Designing a minibinder against a DUF1559 protein

The target is a DUF1559 domain-containing protein from Lentisphaeria, possibly a single domain of it.

Target sequence: MLLPALNKAREKAQEANCLSSVKQILLGVNQYAGDYEFLPLGDDDSIAGEKGRPVYLLDQHKYVPKKLFKYGCAISRPLQDAAMPPEDFAGRSYTTRYGYNSYLGYFTGGAPRNLWGYVCKPRKPESIASPSSKTVIADTLRADSAEMVYVRFYDSLEQEHLSGRTFYCHGMRATFGFLDGHVGSIAYNTVGLKHNNSGPSSTQYWLWPDYRGGKM

Starting binder, 68 residues: MKFKSIVYIIYDGEMKKIPVDKELNLDEILEEVEKLAKKYVPKKEKDYQAVVVTDDGKIYHGILKKKN

Backbone model:
Amino acid sequence: MLLPALNKAREKAQEANCLSSVKQILLGVNQYAGDYEFLPLGDDDSIAGEKGRPVYLLDQHKYVPKKLFKYGCAISRPLQDAAMPPEDFAGRSYTTRYGYNSYLGYFTGGAPRNLWGYVCKPRKPESIASPSSKTVIADTLRADSAEMVYVRFYDSLEQEHLSGRTFYCHGMRATFGFLDGHVGSIAYNTVGLKHNNSGPSSTQYWLWPDYRGGKM
Amino acid sequence: MKFKSIVYIIYDGEMKKIPVDKELNLDEILEEVEKLAKKYVPKKEKDYQAVVVTDDGKIYHGILKKKN
Repeated sequence: MLLPALNKAREKAQEANCLSSVKQILLGVNQYAGDYEFLPLGDDDSIAGEKGRPVYLLDQHKYVPKKLFKYGCAISRPLQDAAMPPEDFAGRSYTTRYGYNSYLGYFTGGAPRNLWGYVCKPRKPESIASPSSKTVIADTLRADSAEMVYVRFYDSLEQEHLSGRTFYCHGMRATFGFLDGHVGSIAYNTVGLKHNNSGPSSTQYWLWPDYRGGKM
Repeated sequence: MKFKSIVYIIYDGEMKKIPVDKELNLDEILEEVEKLAKKYVPKKEKDYQAVVVTDDGKIYHGILKKKN
């Protein structure tokens, strides 16, 4: 009886730590946007190294210490470390273990990237529809990328790619940070999170800045 | 293609780390995952999460229905 209660308390403490870290990152994102008028980019591959990533922008301008990104979720970190050879991470100063919404700004070859028919141009916070349900940052399984281009899960074993998906590491729940500054623990079975091969409808609802509809 | 792996079985409140120290292909890994889920996931749980980290650095992931 006592051991299950201790494990449950430890799990709740680990989840609370991720909610707190994600909240701090969101506050920094909103402070950055207040000062620079635009949300930090998800990435820009025309800028050398890691400097096109939100973790660099937020740390260098003193909004969020990079350690919050680097250490990430205590539950998913060991899985990420087991999957990613140390040489792939060695020497990187601005690694992230939380996924940032790529649709908020993502450049390839000096231009906004087109993801699933959506042009990922830089965004002002006030230009984003439904800020209380628009995901900015979430728990992900892949560690070295700022990218988060999906929020759905598969009901079969599927290979993960470097582009990030949300990871429901907190007892089948994931930490989500929304544009309005609130954080939530989102269960995997929330409507619209299951992969259905119908394309980007869950991606539209959770991630696309302009999407206003509520259907999934 | 066959690989050794670490299987993580995740359900409400728990994560079990199980090394699979024999080389299996993906179909055989799925069978092993289902066997491990029967062992570790309580009957009351309808779903569980599996993460398979292979010795060549690939990750396979899914949220699966428990087969009893």

The site combines a helical patch around target L79 and A83 with loops carrying F153 to E160, F167 and Y188. The binder's fourth strand forms backbone hydrogen bonds with the F153 to E160 stretch. Every structure and binding outcome here comes from computation, with nothing measured. Each variant is compared with its parent, the best design so far.

Would the G13K, I59N, H61K variant bind better or worse than the parent? Far worse, by prediction, and with no reliable pose. In the parent, fourth-strand I59 and H61 both rest on target L141 and E160, while loop residue G13 hydrogen-bonds to target E11. Polar asparagine and charged lysine may be poor partners for that leucine.

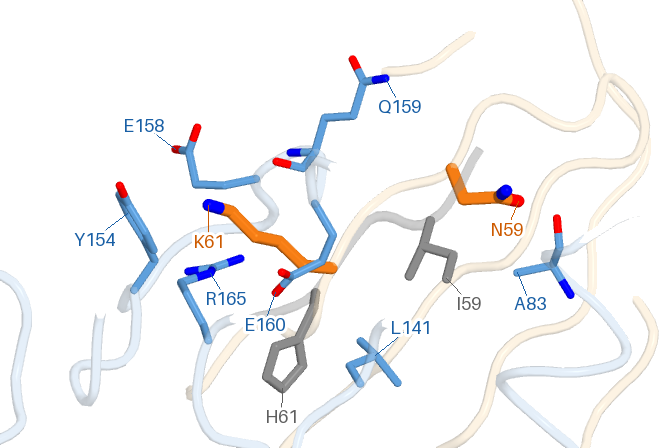
H61K and I59N laid onto the parent's pose near target L141 and E160, with old side chains gray, new ones orange and target residues blue. Dashes in these pictures mark polar contacts in a single prediction; a bond that most other predictions lack is treated as absent in the text.

Do V52T, V53E and G57E cost anything in predicted binding? Yes, a great deal, and the pose becomes uncertain. The third-strand valines had covered target L157, A82 and A83, with G57 grazing A83. Putting polar and charged groups against these nonpolar residues is a plausible cause.

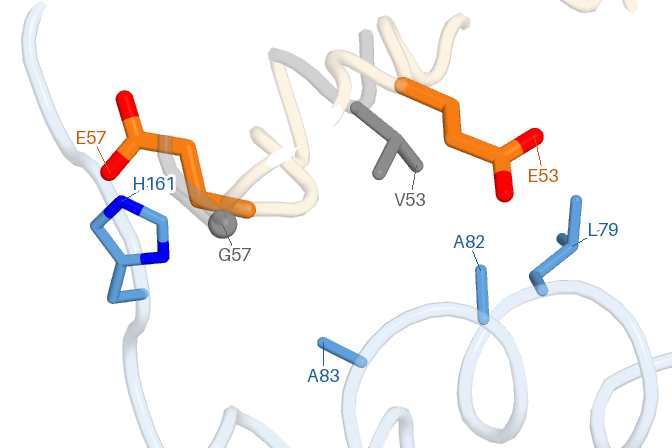
V53E and G57E beside target L79, A82 and A83.

Are I10Y, D47L and A50Q likely to make the binder stickier? No, likely less sticky, with no dependable placement. First-strand I10 had leaned on target F167, and third-strand A50 had brushed target L157. Leucine cannot reproduce the side-chain hydrogen bonding available to D47, which bonds to target Y188, though any of the substitutions could be responsible.

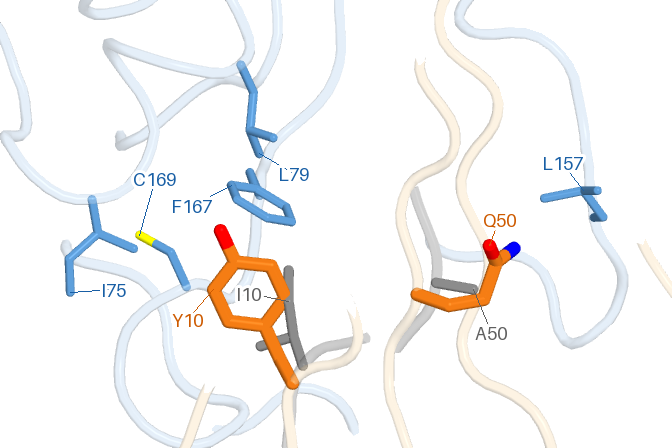
I10Y and A50Q with target I75, L157 and F167.

What do E14N, M15F and Y48K do to predicted binding strength? It decreases. Second-strand F15 meets target L79 as methionine did, and positions 14 and 48 remain marginal. Elsewhere, binder H61 loses target E160, binder L64 loses target S156, and binder K65 nears the like-charged target K194. These shifts may outweigh a new contact between binder D47 and target M172.

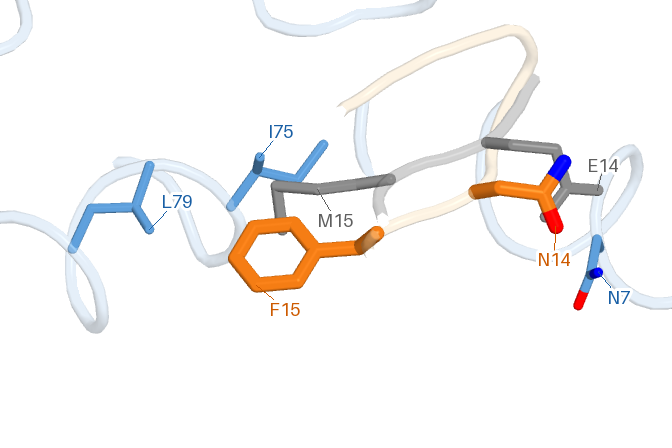
M15F and E14N near target N7, I75 and L79.

Where does the D47W, Y48R, G62N variant land in the predictions? Below the parent, without a trustworthy pose. The aspartate that bonded to target Y188 is gone again. Y48 and G62 had only skimmed the target, but G62 lies in the pairing strand, where a side chain might crowd target Y154 to L157.

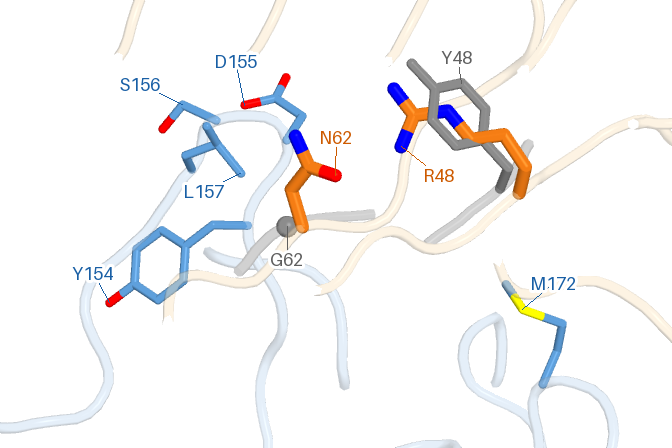
G62N and Y48R near target Y154, L157 and M172.

Would G13R, A50L and I63M bind better or worse? Neither; the prediction is about the same, so the parent stays. Fourth-strand M63 keeps isoleucine's contacts with target F153, M172 and Y188, and L50 now presses on target L157. R13 forms a salt bridge with target E15 but approaches the positive target K12 and R173, so gains and penalties may cancel.

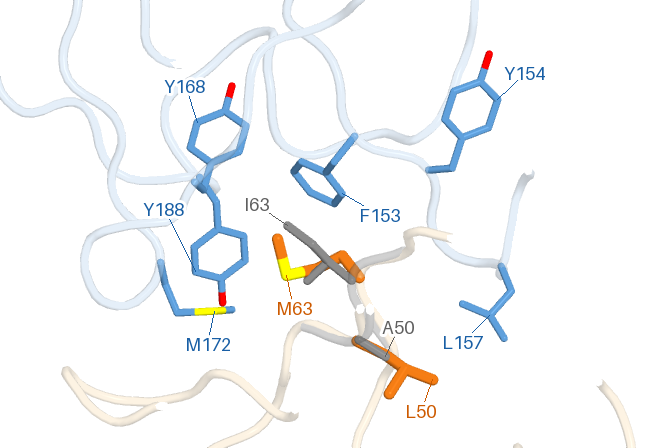
I63M and A50L among target F153, L157, M172 and Y188.

Is there a binding cost to L30E, Y48F and H61S? No, predicted binding improves, and this variant becomes the parent. S61 gives up histidine's contact with target L141 and F167 but preserves the hydrogen bonds to target E158 and E160. A small polar residue may fit more comfortably here. E30, in the helix, still lies against target L157, and F48 stays peripheral. None can be credited alone.

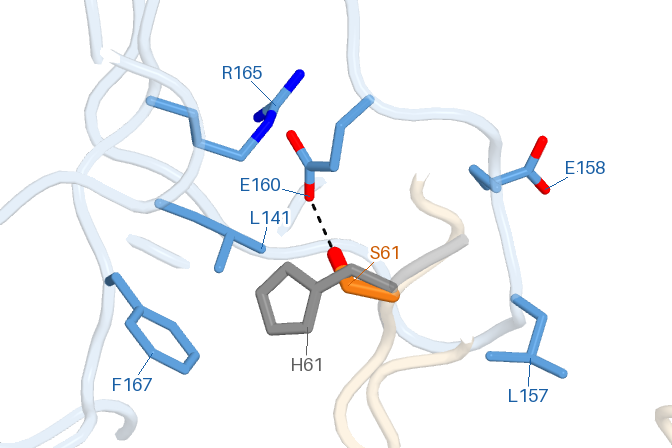
H61S beside target E158, E160 and R165.

Should Y8R, F48Y and I59Y make the binder stickier? No, it is expected to be less sticky. First-strand R8 still touches target L79, Y59 retains isoleucine's partners, and Y48 restores the starting residue. Binder M15, however, loses target L79. Replacing an aromatic ring with a charged side chain may weaken the nonpolar cover over that leucine.

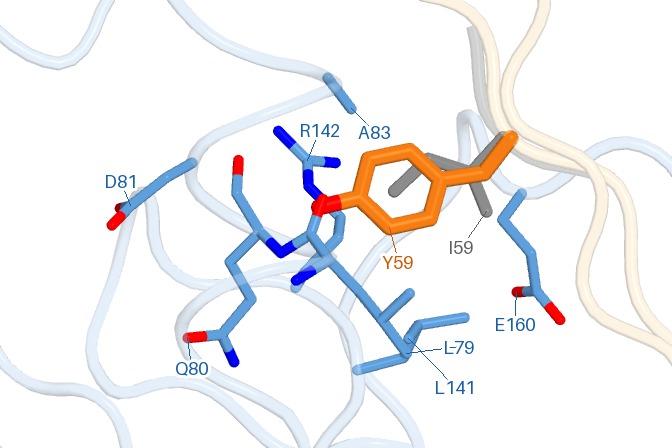
I59Y near target A83, L141 and E160.

How do D12N, Q49N and L64F affect binding strength? It is predicted to increase, and all three carry forward into the new parent. F64, on the fourth strand, extends leucine's contact with target S156 to L157, plausibly through its broader ring. The shorter N49 keeps the hydrogen bond to the target Y168 backbone. N12 gives up a salt bridge to target K8, but also removes a negative charge near target E11. Meanwhile binder I10 shifts from target F167 to I75, and binder L26 reaches target L157.

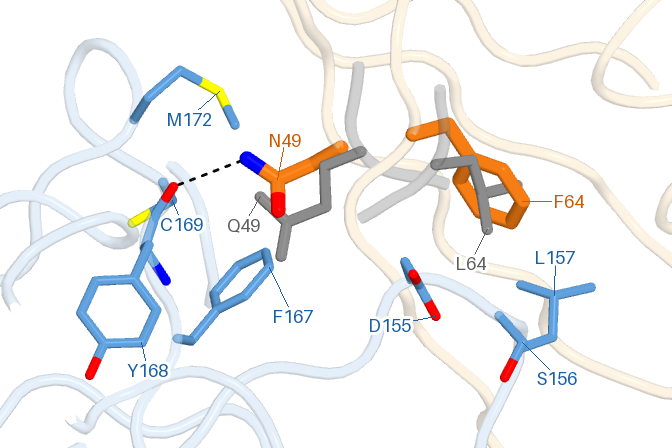
Q49N and L64F with target S156, L157, F167 and Y168.

Where do E14I, E34R and V53I place the design? Below the parent in predicted binding. Isoleucine at 14 forfeits glutamate's salt bridge with target R10 and hydrogen bond to target N7, a likely source of the loss. I53 meets target A82 and A83 as valine did, though binder V51 loses target L141. R34, in the helix, only brushes target D155.

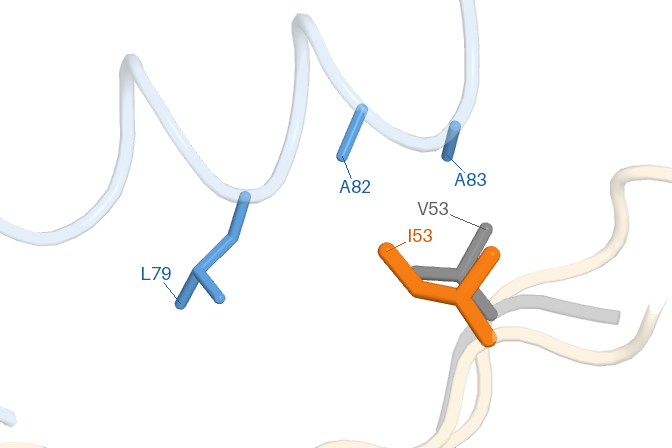
V53I facing target L79, A82 and A83.

Is the M15I, Y60F, G62A variant predicted to bind better or worse? Much worse, and it cannot be placed reliably. M15 had covered target I75 and L79, and Y60 had lain along target L157 to Q159. These modest changes have no clear explanation in the contacts, although a second setback involving G62 hints at limited room there.

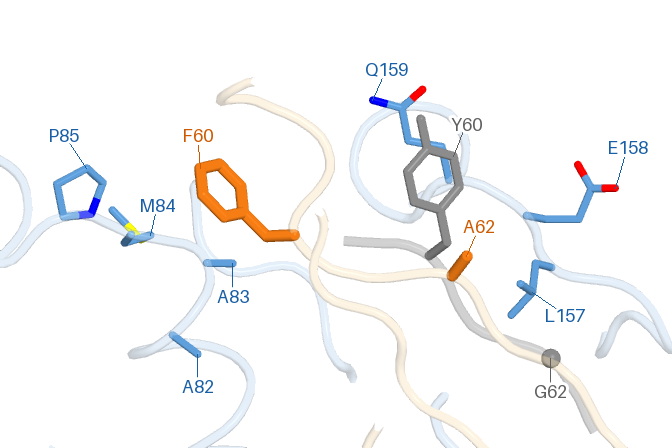
Y60F and G62A laid onto the parent's pose near target L157, E158 and Q159.

Do N12D, K58R and F64L sacrifice any binding? Yes, the predicted loss is large, and no convincing pose emerges. Two substitutions restore starting residues, removing the ring against target S156 and L157 and returning a charge near target E11. The third alters K58, which rested on target Q159. Their separate effects are unknown.

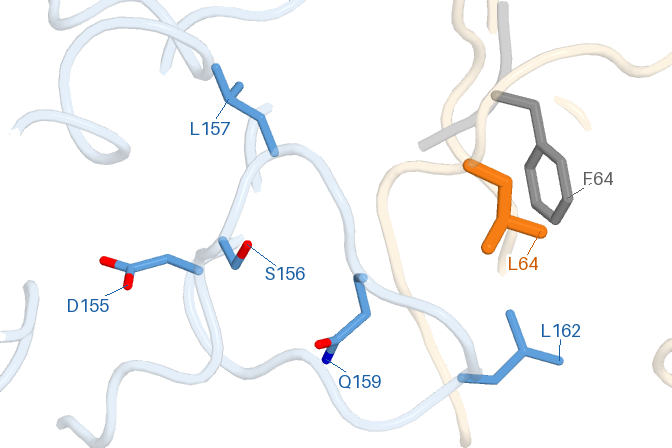
F64L beside target S156 and L157.

Are G13H, E14Q and S61K likely to add stickiness? No, the binder is likely far less sticky, with its pose unresolved. G13 had made backbone hydrogen bonds to target R10 and E11, and neutral glutamine cannot keep E14's salt bridge. Lysine replaces a serine bonded to target E160 and R165, and may be too long or repelled by that arginine.

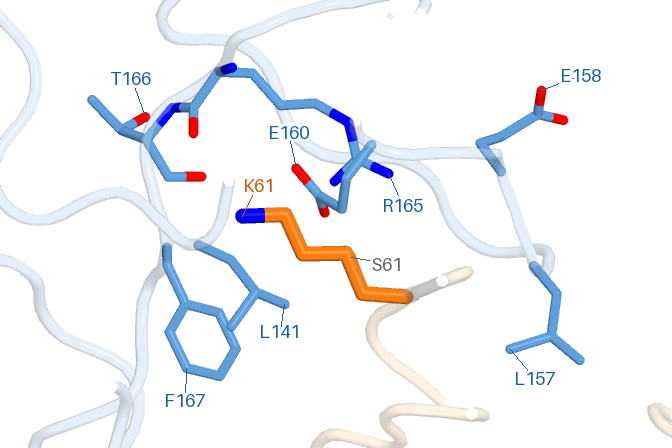
S61K laid onto the parent's pose near target E160 and R165.

What is the impact of E14D, D47K and I63F? Computed binding strength drops sharply. D14 keeps the salt bridge to target R10 but no longer reaches target N7. K47 still bonds to target Y188 yet loses M172, while F63 loses target Y168 and neighbouring binder F64 leaves target S156. A rigid ring may fit position 63 less well than isoleucine or methionine.

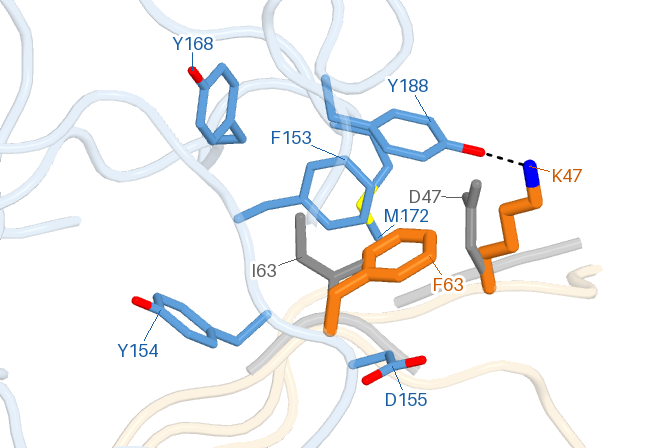
I63F and D47K among target F153, Y168, M172 and Y188.

Where does the Y8M, S61M, F64L variant stand? Far below the parent, the model predicts. M61 touches target L141 and R165 but lacks serine's hydrogen bonds to target E160 and R165, and L64 loses target L157. M8 still meets target L79, while binder G13 and E14 lose hydrogen bonds to target E11 and N7. The added nonpolar contact apparently cannot compensate.

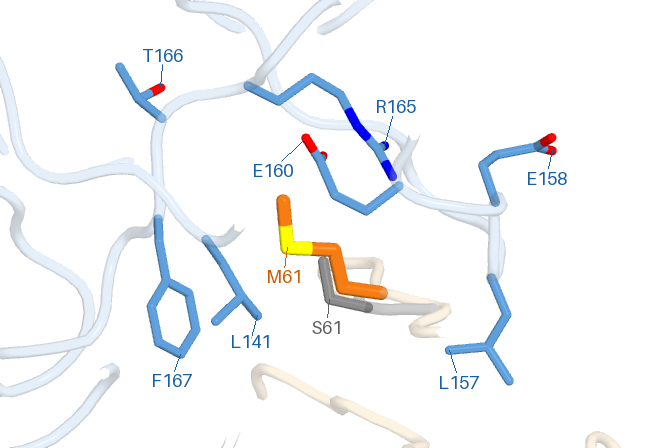
S61M near target L141, E160 and R165.

The best design overall carries D12N, L30E, Y48F, Q49N, H61S and L64F. It is predicted to bind far better than the start, with a confidently modelled interface.

Final binder: MKFKSIVYIIYNGEMKKIPVDKELNLDEIEEEVEKLAKKYVPKKEKDFNAVVVTDDGKIYSGIFKKKN

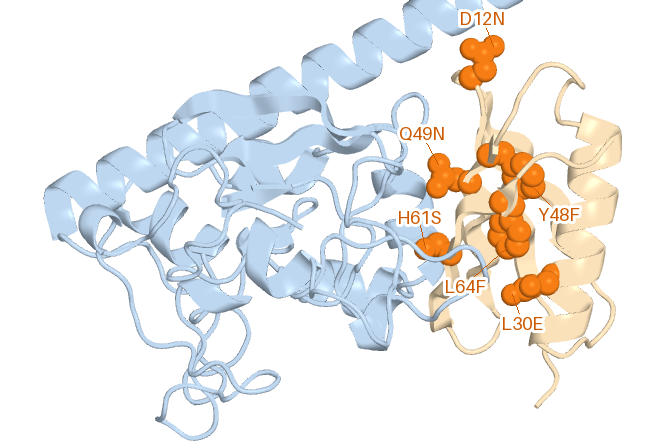
The final complex, with the target pale blue, the binder pale orange and side chains that differ from the start as orange spheres.

Because substitutions always come in groups, the preferences at single positions are inferences. The predictions favor a fourth strand whose backbone bonds to target Y154, E158 and E160. Along it they favor isoleucine at 59, tyrosine at 60, a small hydrogen-bonding serine at 61, glycine at 62, isoleucine or methionine at 63, and phenylalanine at 64 against target L157.

Around that strand, they favor nonpolar cover from binder Y8, I10, M15, V51 and V53 over target I75, L79, A82 and A83, with binder L26 and V52 on target L157. Polar anchors complete the interface: binder E14 to target N7 and R10, binder D47 to target Y188, and binder N49 to the target Y168 backbone. The predictions discourage lysine or methionine at 61, a side chain at 62, a ring at 63, a return to leucine at 64, charge at 8 or 53, and replacing E14 or D47.